# Editing an antibody against a bacterial response regulator

The surface this antibody covers is mostly helical, with an adjoining loop and the tail of the chain, and it mixes charged side chains with small hydrophobic ones. It belongs to a bacterial response regulator transcription factor, possibly just one domain of it. The binder is an Fv, made of VH and VL.

Target sequence: RAAEARQRISCLSLREREVLDRLAEGCSNKAIARDLEISPRTVEIHRMKMMGKLGARHAAEAVRLRIEATGLGDVA

Starting antibody: VH: EVQLVESGGGLIQPGGSLRLSCAASGFTFSSYAMSWVRQAPGKGLEWVSVIYTGSPTKYADSVKGRFTISRDNSKNTLYLQMSSLRAEDTAVYYCARNRNLAFDYWGQGTMVTVSS VL: DIQMTQSPFTLSASVGDRVTITCRASQSVEILVNWYQQKPGKAPKLLIYANDLLASGVPSRFSGSESGTDFTLTISSLQPEDFATYYCQQNSNNQSTFGQGTKVEIK

Predicted complex (target, then binder):
Amino acid sequence: RAAEARQRISCLSLREREVLDRLAEGCSNKAIARDLEISPRTVEIHRMKMMGKLGARHAAEAVRLRIEATGLGDVA
Amino acid sequence: EVQLVESGGGLIQPGGSLRLSCAASGFTFSSYAMSWVRQAPGKGLEWVSVIYTGSPTKYADSVKGRFTISRDNSKNTLYLQMSSLRAEDTAVYYCARNRNLAFDYWGQGTMVTVSS
Amino acid sequence: DIQMTQSPFTLSASVGDRVTITCRASQSVEILVNWYQQKPGKAPKLLIYANDLLASGVPSRFSGSESGTDFTLTISSLQPEDFATYYCQQNSNNQSTFGQGTKVEIK
């Protein structure tokens, strides 16, 4: 549900949300690390915390939850 | 409305260089990853390259070292600099917007023909 | 690299038929698969994203599903405007790969 998805997304820290947003672009951990100017190991930590908060076992589940929270409705 | 318009295609000799442009409008260009996807005549779709919002890039193995993707966010324009062109690079080149791991908008393409 | 093997390559069908197209991923990894429609001389159009979500303006006769490494596009009742080539695609962290395409032809 969109409401449940939005609630879960709201629990993410800024860094966790930034990692999720880049995963939705298709970025690798290395690309995310470069973009956010942090180490790939730090990206993996944020990713693990993000997935734990979302209840996602895989990046694909996290990205799908993000889609459900925002929808494609803001894209014409 | 979202629009993507490619230009810069044409006929070129093997070994030559060509620069493609994609003019974007109707959305906040700087907020989206952008891709080039090509299609050889009568063949399927092949992803070529992506440039992400933070400027990291990725290339298909077939073009790595020969093609360079870039963007100018102040001009809402995506570029593909192609060099050392080969016959197998002959294709329609599409500009596509990345969103949610999909290509949600495509231009109409520009034709590149590499022929002796 | 994740390869997407699409089947069939060509499919002949009549208006009103139920049409099923399958893509198989080469690895058992969790991915999101997208589907595109392309008509001759036109750019591809996004139909389905994230396995089973309809893109804006896409008719409900189109649906997507997944089971393991198999991803399926279904057209529940084929219409004249649906004769086109369909591609699956995944865009994971270091790869964007398309299936070979399925041409749906009128019988």
């Amino acid at each position: 549900r969109a409401a449940e998805a939005r609630q879960r997304i709201s629990c993410l820290s800024l860094r966790e949300r930034e990692v999720l947003d880049r995963l939705a672009e298709g970025c690798s951990n290395k690309a995310i690390a470069r973009d956010l100017e942090i180490s790939p190991r730090t990206v993996e930590i944020h990713r693990m915390k993000m997935m734990g908060k979302l209840g996602a076992r895989h990046a694909a589940e996290a990205v799908r939850l993000r889609i459900e929270a925002t929808g494609l409705g803001d894209v014409a | 409305e979202v629009q993507l318009v490619e230009s810069g295609g044409g006929l070129i000799q093997p070994g030559g260089s060509l620069r493609l442009s994609c003019a974007a409008s109707g959305f906040t260009f700087s907020s989206y990853a952008m891709s080039w996807v090509r299609q050889a005549p009568g063949k399927g779709l092949e992803w070529v390259s992506v440039i992400y919002t933070g400027s990291p890039t990725k290339y298909a193995d077939s073009v790595k070292g020969r093609f360079t993707i870039s963007r100018d966010n102040s001009k809402n324009t995506l570029y593909l600099q192609m060099s050392s062109l080969r016959a197998e690079d002959t294709a329609v080149y599409y500009c596509a917007r990345n969103r949610n791991l999909a290509f949600d908008y495509w231009g109409q393409g520009t034709m590149v023909t590499v022929s002796s | 690299d994740i390869q997407m093997t699409q089947s069939p390559f060509t499919l002949s069908a009549s208006v009103g038929d139920r049409v099923t197209i399958t893509c198989r991923a080469s690895q058992s990894v969790e991915i999101l698969v997208n589907w595109y429609q392309q008509k001759p001389g036109k750019a591809p159009k996004l139909l389905i994203y994230a396995n089973d979500l309809l893109a804006s303006g896409v008719p409900s006769r189109f649906s997507g599903s997944e089971s393991g490494t198999d991803f399926t596009l279904t057209i529940s009742s084929l219409q004249p405007e649906d004769f086109a080539t369909y591609y699956c695609q995944q865009n994971s962290n270091n790869q964007s790969t398309f299936g070979q395409g399925t041409k749906v032809e009128i019988k």

All structures and binding effects here are computed predictions, with nothing measured. Residues marked VH or VL are the antibody's, numbered sequentially along each chain, and unmarked ones are the target's. Each candidate is compared with the parent sequence, the best design up to that point.

## 1. VH Y52V

Q: In CDR-H2, VH Y52 lies against target E25, G26 and C27 and hydrogen bonds to the G26 backbone. Does valine improve predicted binding?

A: No, predicted binding is far worse, and the edit is dropped. The antibody has no reliable modelled position on the target. Valine probably lacks the reach to cover this loop, and it has no hydroxyl for the hydrogen bond.

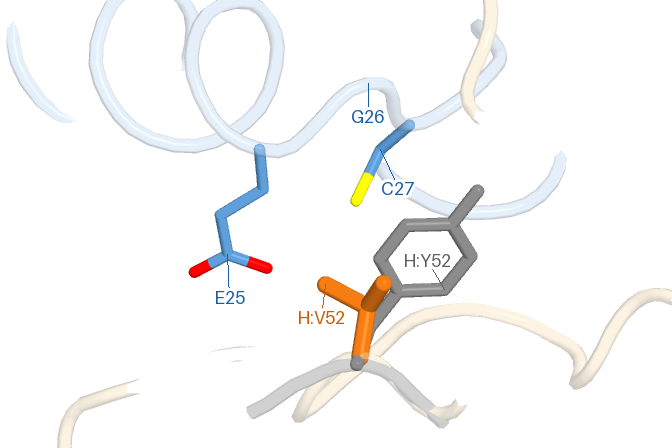
VH Y52V laid onto the parent's pose by target E25, G26 and C27, with the old side chain gray, the new one orange and target residues blue. Dashes in these pictures mark polar contacts in a single prediction; some don't hold up in repeat predictions, and the text doesn't count them.

## 2. VH D104H

Q: VH D104, in CDR-H3, only grazes target V75. Is the histidine variant expected to bind worse?

A: No, about equally, so the parent sequence stays. Histidine makes no lasting contact, suggesting that this position contributes little.

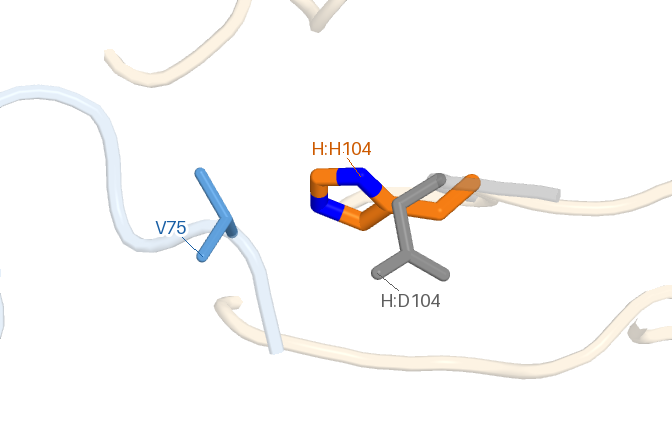
VH D104H beside target V75.

## 3. VH L101K, VL E30H and VL S92T

Q: VH L101 rests on target A24 and V63, with a backbone hydrogen bond to A24. VL E30 sits against H58, and VL S92 brushes G26. How would these edits change modelled engagement?

A: They weaken it and are dropped. No trustworthy pose emerges. A charged lysine on a hydrophobic patch is a plausible cause, but the edits cannot be separated.

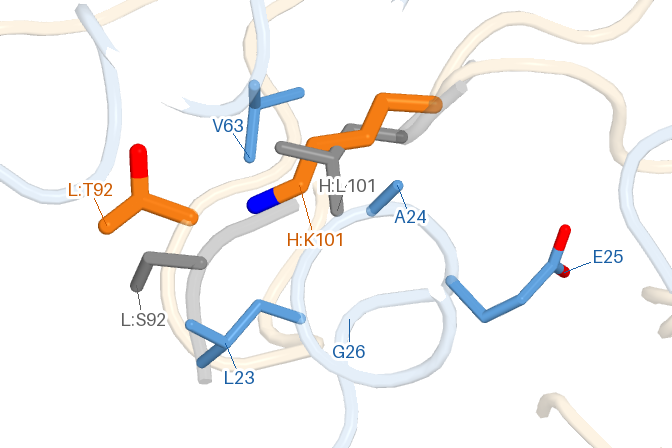
VH L101K and VL S92T with target L23 through G26 and V63.

## 4. VH S55G

Q: VH S55, in CDR-H2, has no persistent contact with the target. Does glycine make for better predicted binding?

A: Yes, predicted binding goes up, and the edit joins the parent sequence. Glycine makes no steady contact either, so contacts don't explain the gain. Its backbone freedom may help the loop turn.

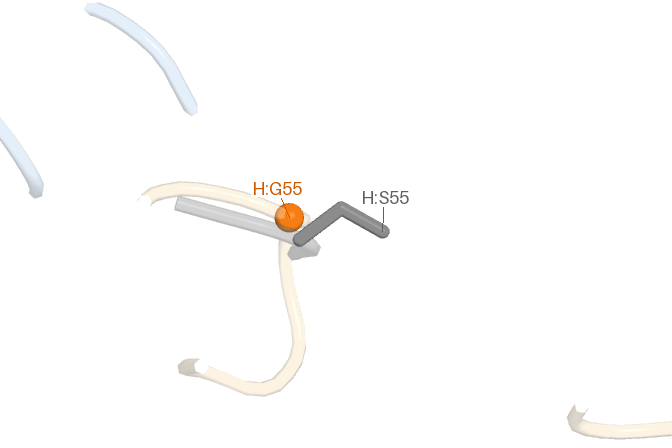
VH S55G, with no target residue near enough to draw.

## 5. VL S92M

Q: VL S92, in CDR-L3, makes no stable target contact in this parent. Is the methionine variant expected to bind worse?

A: No, better, and the edit is kept. Methionine reaches target A59 and A60, likely covering hydrophobic surface that serine cannot. Elsewhere, VL E30 no longer sits close to the similarly charged E61. The gain comes despite lost hydrogen bonds from VH N100 to R66 and from VL N94 to the S28 backbone.

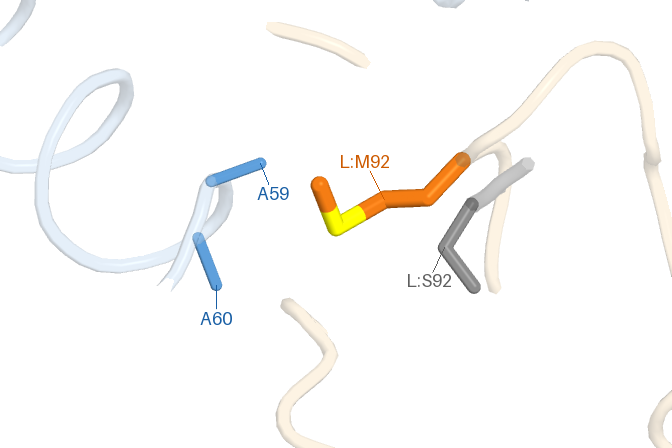
VL S92M with target A59 and A60.

## 6. VH T53V

Q: VH T53, in CDR-H2, nestles against target E25 and hydrogen bonds to it through both backbone and side chain. How would valine change predicted engagement?

A: It weakens it, and threonine stays. Valine holds no steady contact. It resembles threonine with a methyl in place of the hydroxyl, so that hydroxyl probably helps secure the glutamate.

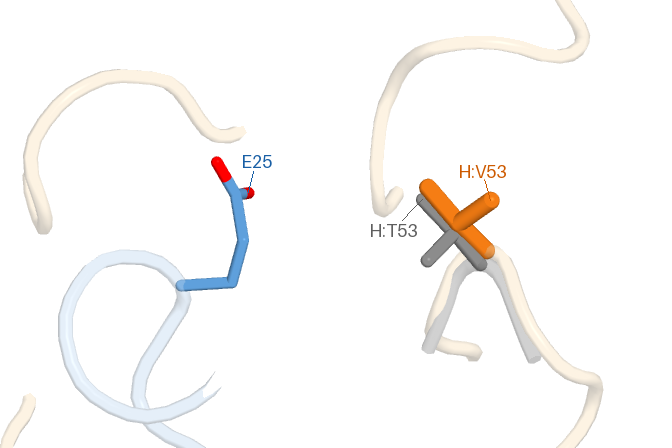
VH T53V beside target E25.

## 7. VH R99L, VH N100F and VL N94P

Q: VH R99 lies on target D74 and V75, and VH N100 on I67. VL N94 touches S28 and shares a backbone hydrogen bond with G26. Do these edits improve predicted binding?

A: No, it stays about the same, and none is kept. The leucine retains only V75, while the phenylalanine spreads over A24, R66, I67 and T70. Proline, which has no backbone NH to donate, loses contact, and VH T53 stops packing on E25. Gains and losses may cancel.

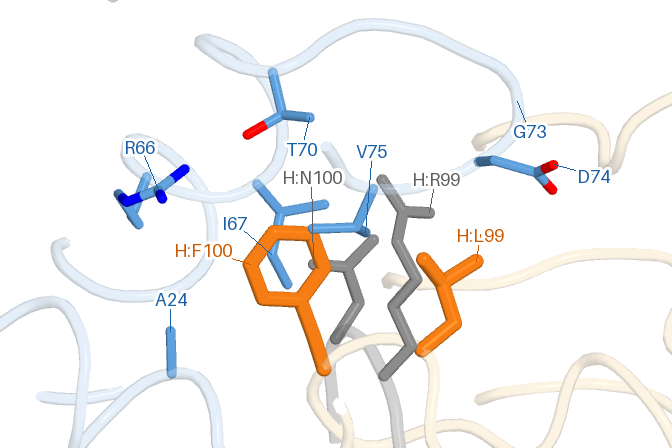
VH N100F and VH R99L with target A24, R66, I67, T70, D74 and V75.

## 8. VL N93D

Q: VL N93 hydrogen bonds to target G26, backbone to backbone. Is the aspartate variant predicted to bind worse?

A: No, about equally, and the parent sequence stands. Aspartate only skims G26, C27 and S28, and VL E30 moves near the negative E61 again. The original hydrogen bond seems dispensable on its own.

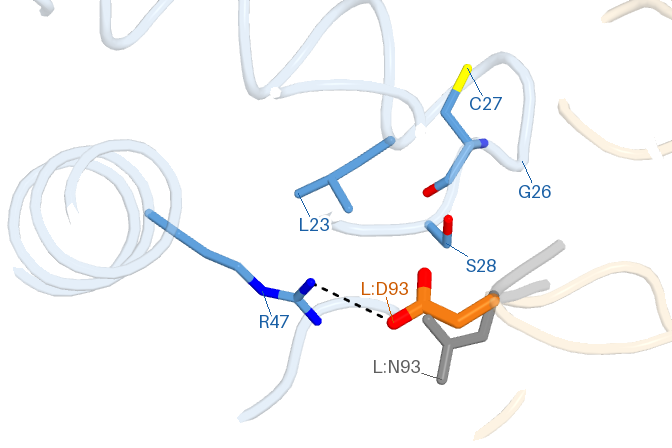
VL N93D with target L23, G26, C27, S28 and R47.

## 9. VH T53H

Q: VH T53 both packs against target E25 and hydrogen bonds to it. How would histidine change computed engagement?

A: It weakens it, so the edit is dropped. Histidine still hydrogen bonds to E25, but the packing and the backbone bond go. VH Y52 also slips off E25, and VL L32 off A60. A hydrogen bond alone seems insufficient, and the ring may be too bulky here.

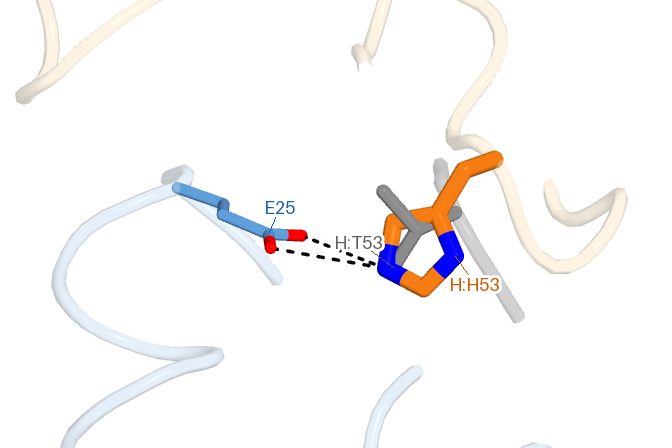
VH T53H beside target E25.

## 10. VH L101N, VL I31L and VL L32A

Q: VH L101 contacts target A24, E25 and V63. In CDR-L1, VL I31 grazes A60, and VL L32 covers A60 and V63. Do these edits raise predicted binding?

A: No, it falls sharply, and all are discarded. The complex has no dependable pose. Making one leucine polar and shortening the other probably strips the hydrophobic cover from V63, though no single edit can be blamed.

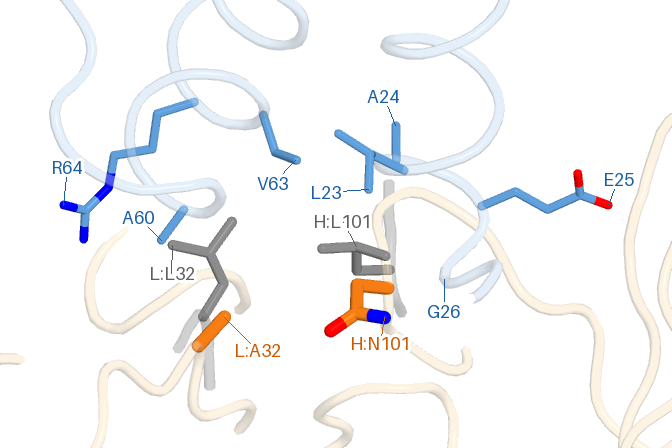
VH L101N and VL L32A with target residues including A24, E25, A60 and V63.

## 11. VH T53E

Q: VH T53 holds target E25 through packing and hydrogen bonds. Is the glutamate variant expected to bind worse?

A: Yes, far worse, and threonine remains. The new side chain hardly meets E25, and VL L32 loses A60. Repulsion between the carboxylates likely explains why this costs more than valine or histidine.

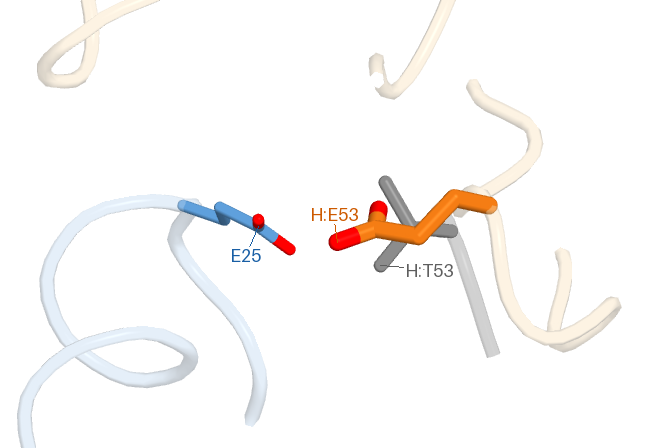
VH T53E beside target E25.

## 12. VH L101F

Q: VH L101, in CDR-H3, sits against target A24, E25 and V63. How would phenylalanine change predicted engagement?

A: It weakens it greatly and is dropped. No convincing pose is found. Phenylalanine is hydrophobic too, so its larger, flatter shape is the likely problem.

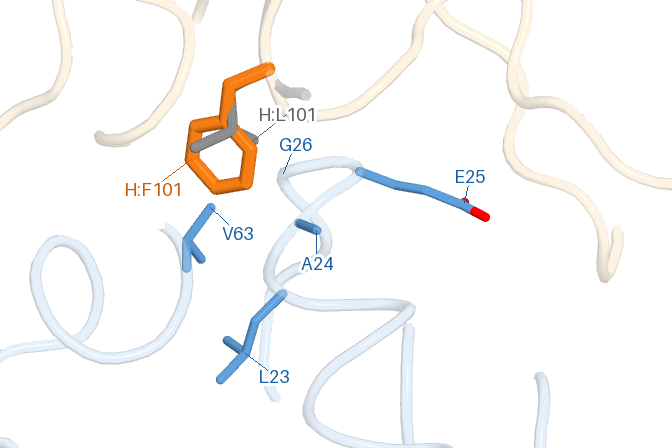
VH L101F with target L23 through G26 and V63.

## 13. VH L101W

Q: Does tryptophan in place of VH L101, on the same patch of target A24, E25 and V63, improve predicted binding?

A: No, predicted binding is far worse, and leucine stays. Tryptophan hydrogen bonds to the L23 and A24 backbones and touches A24, A59, A60 and V63, while VH N100 regains its bond to R66. However, VL M92 loses A59 and A60. The big ring apparently takes space that the methionine was filling well.

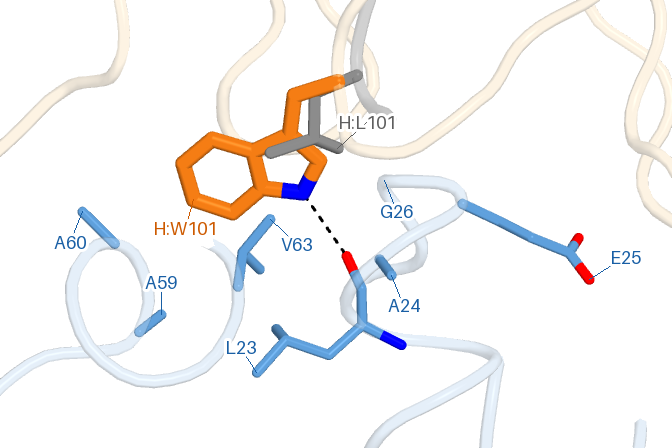
VH L101W with target residues including L23, A24, A59, A60 and V63.

## 14. VH P56S

Q: VH P56, in CDR-H2, leans on target D35. Is the serine variant expected to bind worse?

A: No, better, and the edit enters the parent sequence. Serine hydrogen bonds to R34 and D35. Its hydroxyl probably suits this charged stretch of helix better than proline's nonpolar ring.

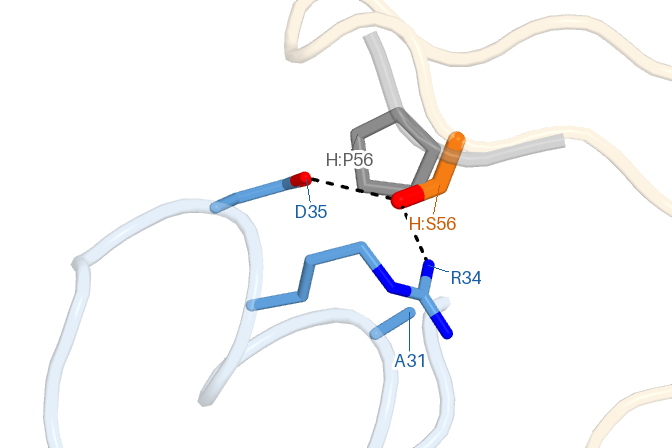
VH P56S with target A31, R34 and D35.

## 15. VH K58N, VH N98L and VL N94G

Q: Neither VH K58 nor VH N98 keeps a target contact, while VL N94 rests on target S28. How would these edits change modelled engagement?

A: They strengthen it, and all are carried forward. VH L98 settles against E25 as VH L101 lets go of it, and VL G94 forms a backbone hydrogen bond with G26. VH N58 stays out of contact, while VH S56 adds a backbone bond to D35. A closer fit around the target loop may be responsible, but the credit belongs to the set.

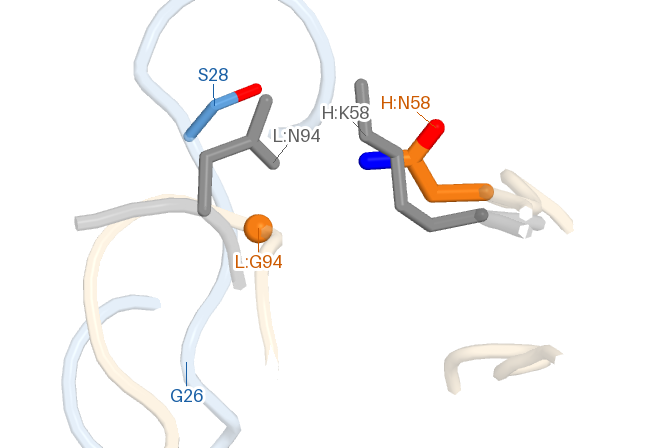
VL N94G and VH K58N with target G26 and S28.

## 16. VH N100F

Q: VH N100 touches target I67. Does phenylalanine, this time as a lone edit, improve predicted binding?

A: No, it stays about the same, and asparagine remains. The ring contacts A24, R66, I67, T70, G71 and L72, and VL L32 picks up R64, but VH L98 leaves E25. The broader footprint may simply trade one fit for another.

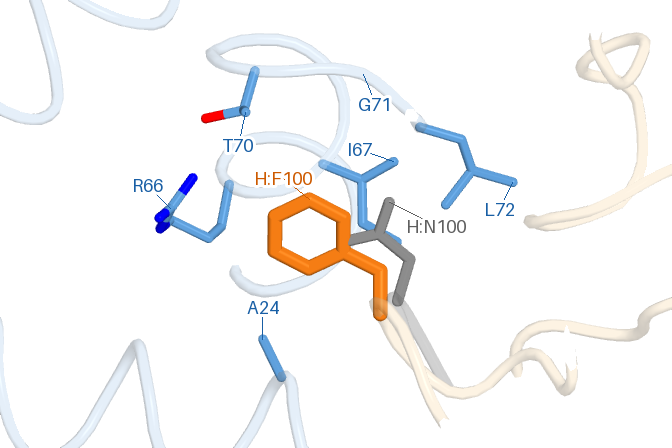
VH N100F with target A24, R66, I67, T70, G71 and L72.

## 17. VH L98K, VH D104S and VL D52R

Q: VH L98 lies on target E25, VH D104 is near the similarly charged D74, and VL D52 forms a salt bridge with R64. Is this variant predicted to bind worse?

A: Yes, worse, and the edits are dropped. The lysine hydrogen bonds to the E25 backbone and the serine touches A76, but VL R52 now presses positive charge against R64. VH R99 also nears the positive R66, VL L53 loses R64, and VH S56 loses its backbone bond to D35. Turning a salt bridge into repulsion is a likely cause, though it is not tested alone.

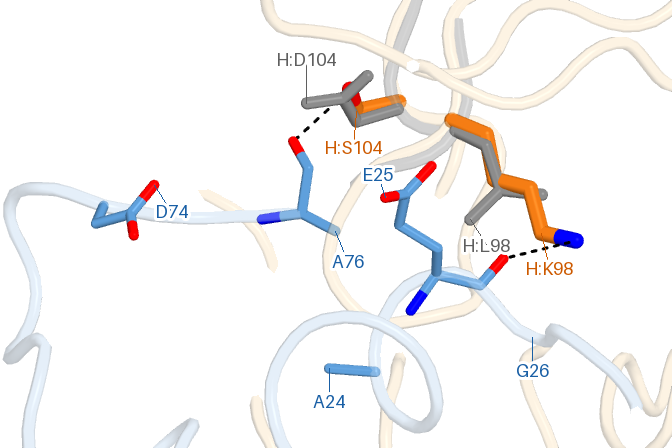
VH L98K and VH D104S with target A24, E25, G26, D74 and A76.

## 18. VL Y49L

Q: VL Y49, a framework residue, rests against target I67. How would leucine change predicted engagement?

A: It leaves it about unchanged, and tyrosine stays. Leucine only brushes I67, which suggests that close packing here matters little.

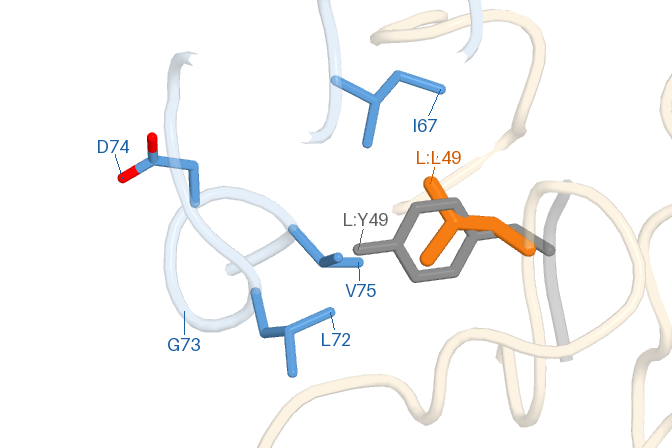
VL Y49L with target I67 and L72 through V75.

## What this target wants

The best design is candidate 15, which carries VH S55G, P56S, K58N and N98L with VL S92M and N94G. It is predicted to bind far better than the starting antibody, with a confidently modelled interface.

Final antibody: VH: EVQLVESGGGLIQPGGSLRLSCAASGFTFSSYAMSWVRQAPGKGLEWVSVIYTGGSTNYADSVKGRFTISRDNSKNTLYLQMSSLRAEDTAVYYCARLRNLAFDYWGQGTMVTVSS VL: DIQMTQSPFTLSASVGDRVTITCRASQSVEILVNWYQQKPGKAPKLLIYANDLLASGVPSRFSGSESGTDFTLTISSLQPEDFATYYCQQNMNGQSTFGQGTKVEIK

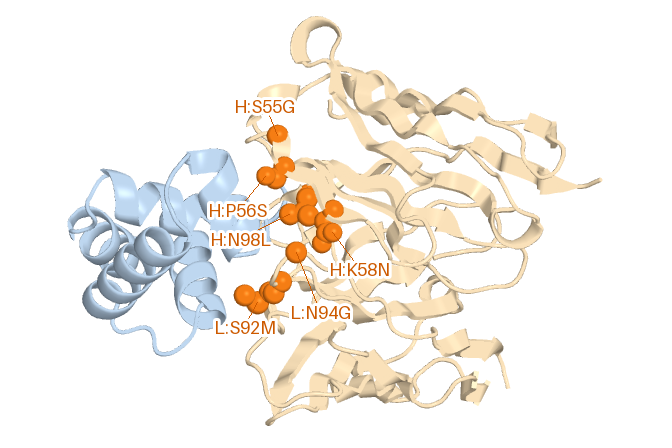
The final complex, with the target pale blue, the antibody pale orange and side chains that differ from the start as orange spheres.

The predictions favor a close polar fit around target E25 through C27. That means tyrosine at VH 52 and threonine, small and able to hydrogen bond, at VH 53. VH L98 and VL G94 also meet this stretch, though they are supported only as part of a group. Nearby, the predictions prefer glycine at VH 55 and serine at VH 56, facing target D35.

On the hydrophobic patch of target A24, A59, A60 and V63, they favor aliphatic side chains: leucine at VH 101 and methionine at VL 92, with VL L32 alongside. The salt bridge from VL D52 to target R64 also looks worth keeping.

The things to avoid are an acid at VH 53, a small side chain such as valine at VH 52, an aromatic ring at VH 101 and probably positive charge facing target R64. The edits tried at VH 100, VH 104, VL 49 and VL 93 barely move predicted binding, even when they cover more of the target.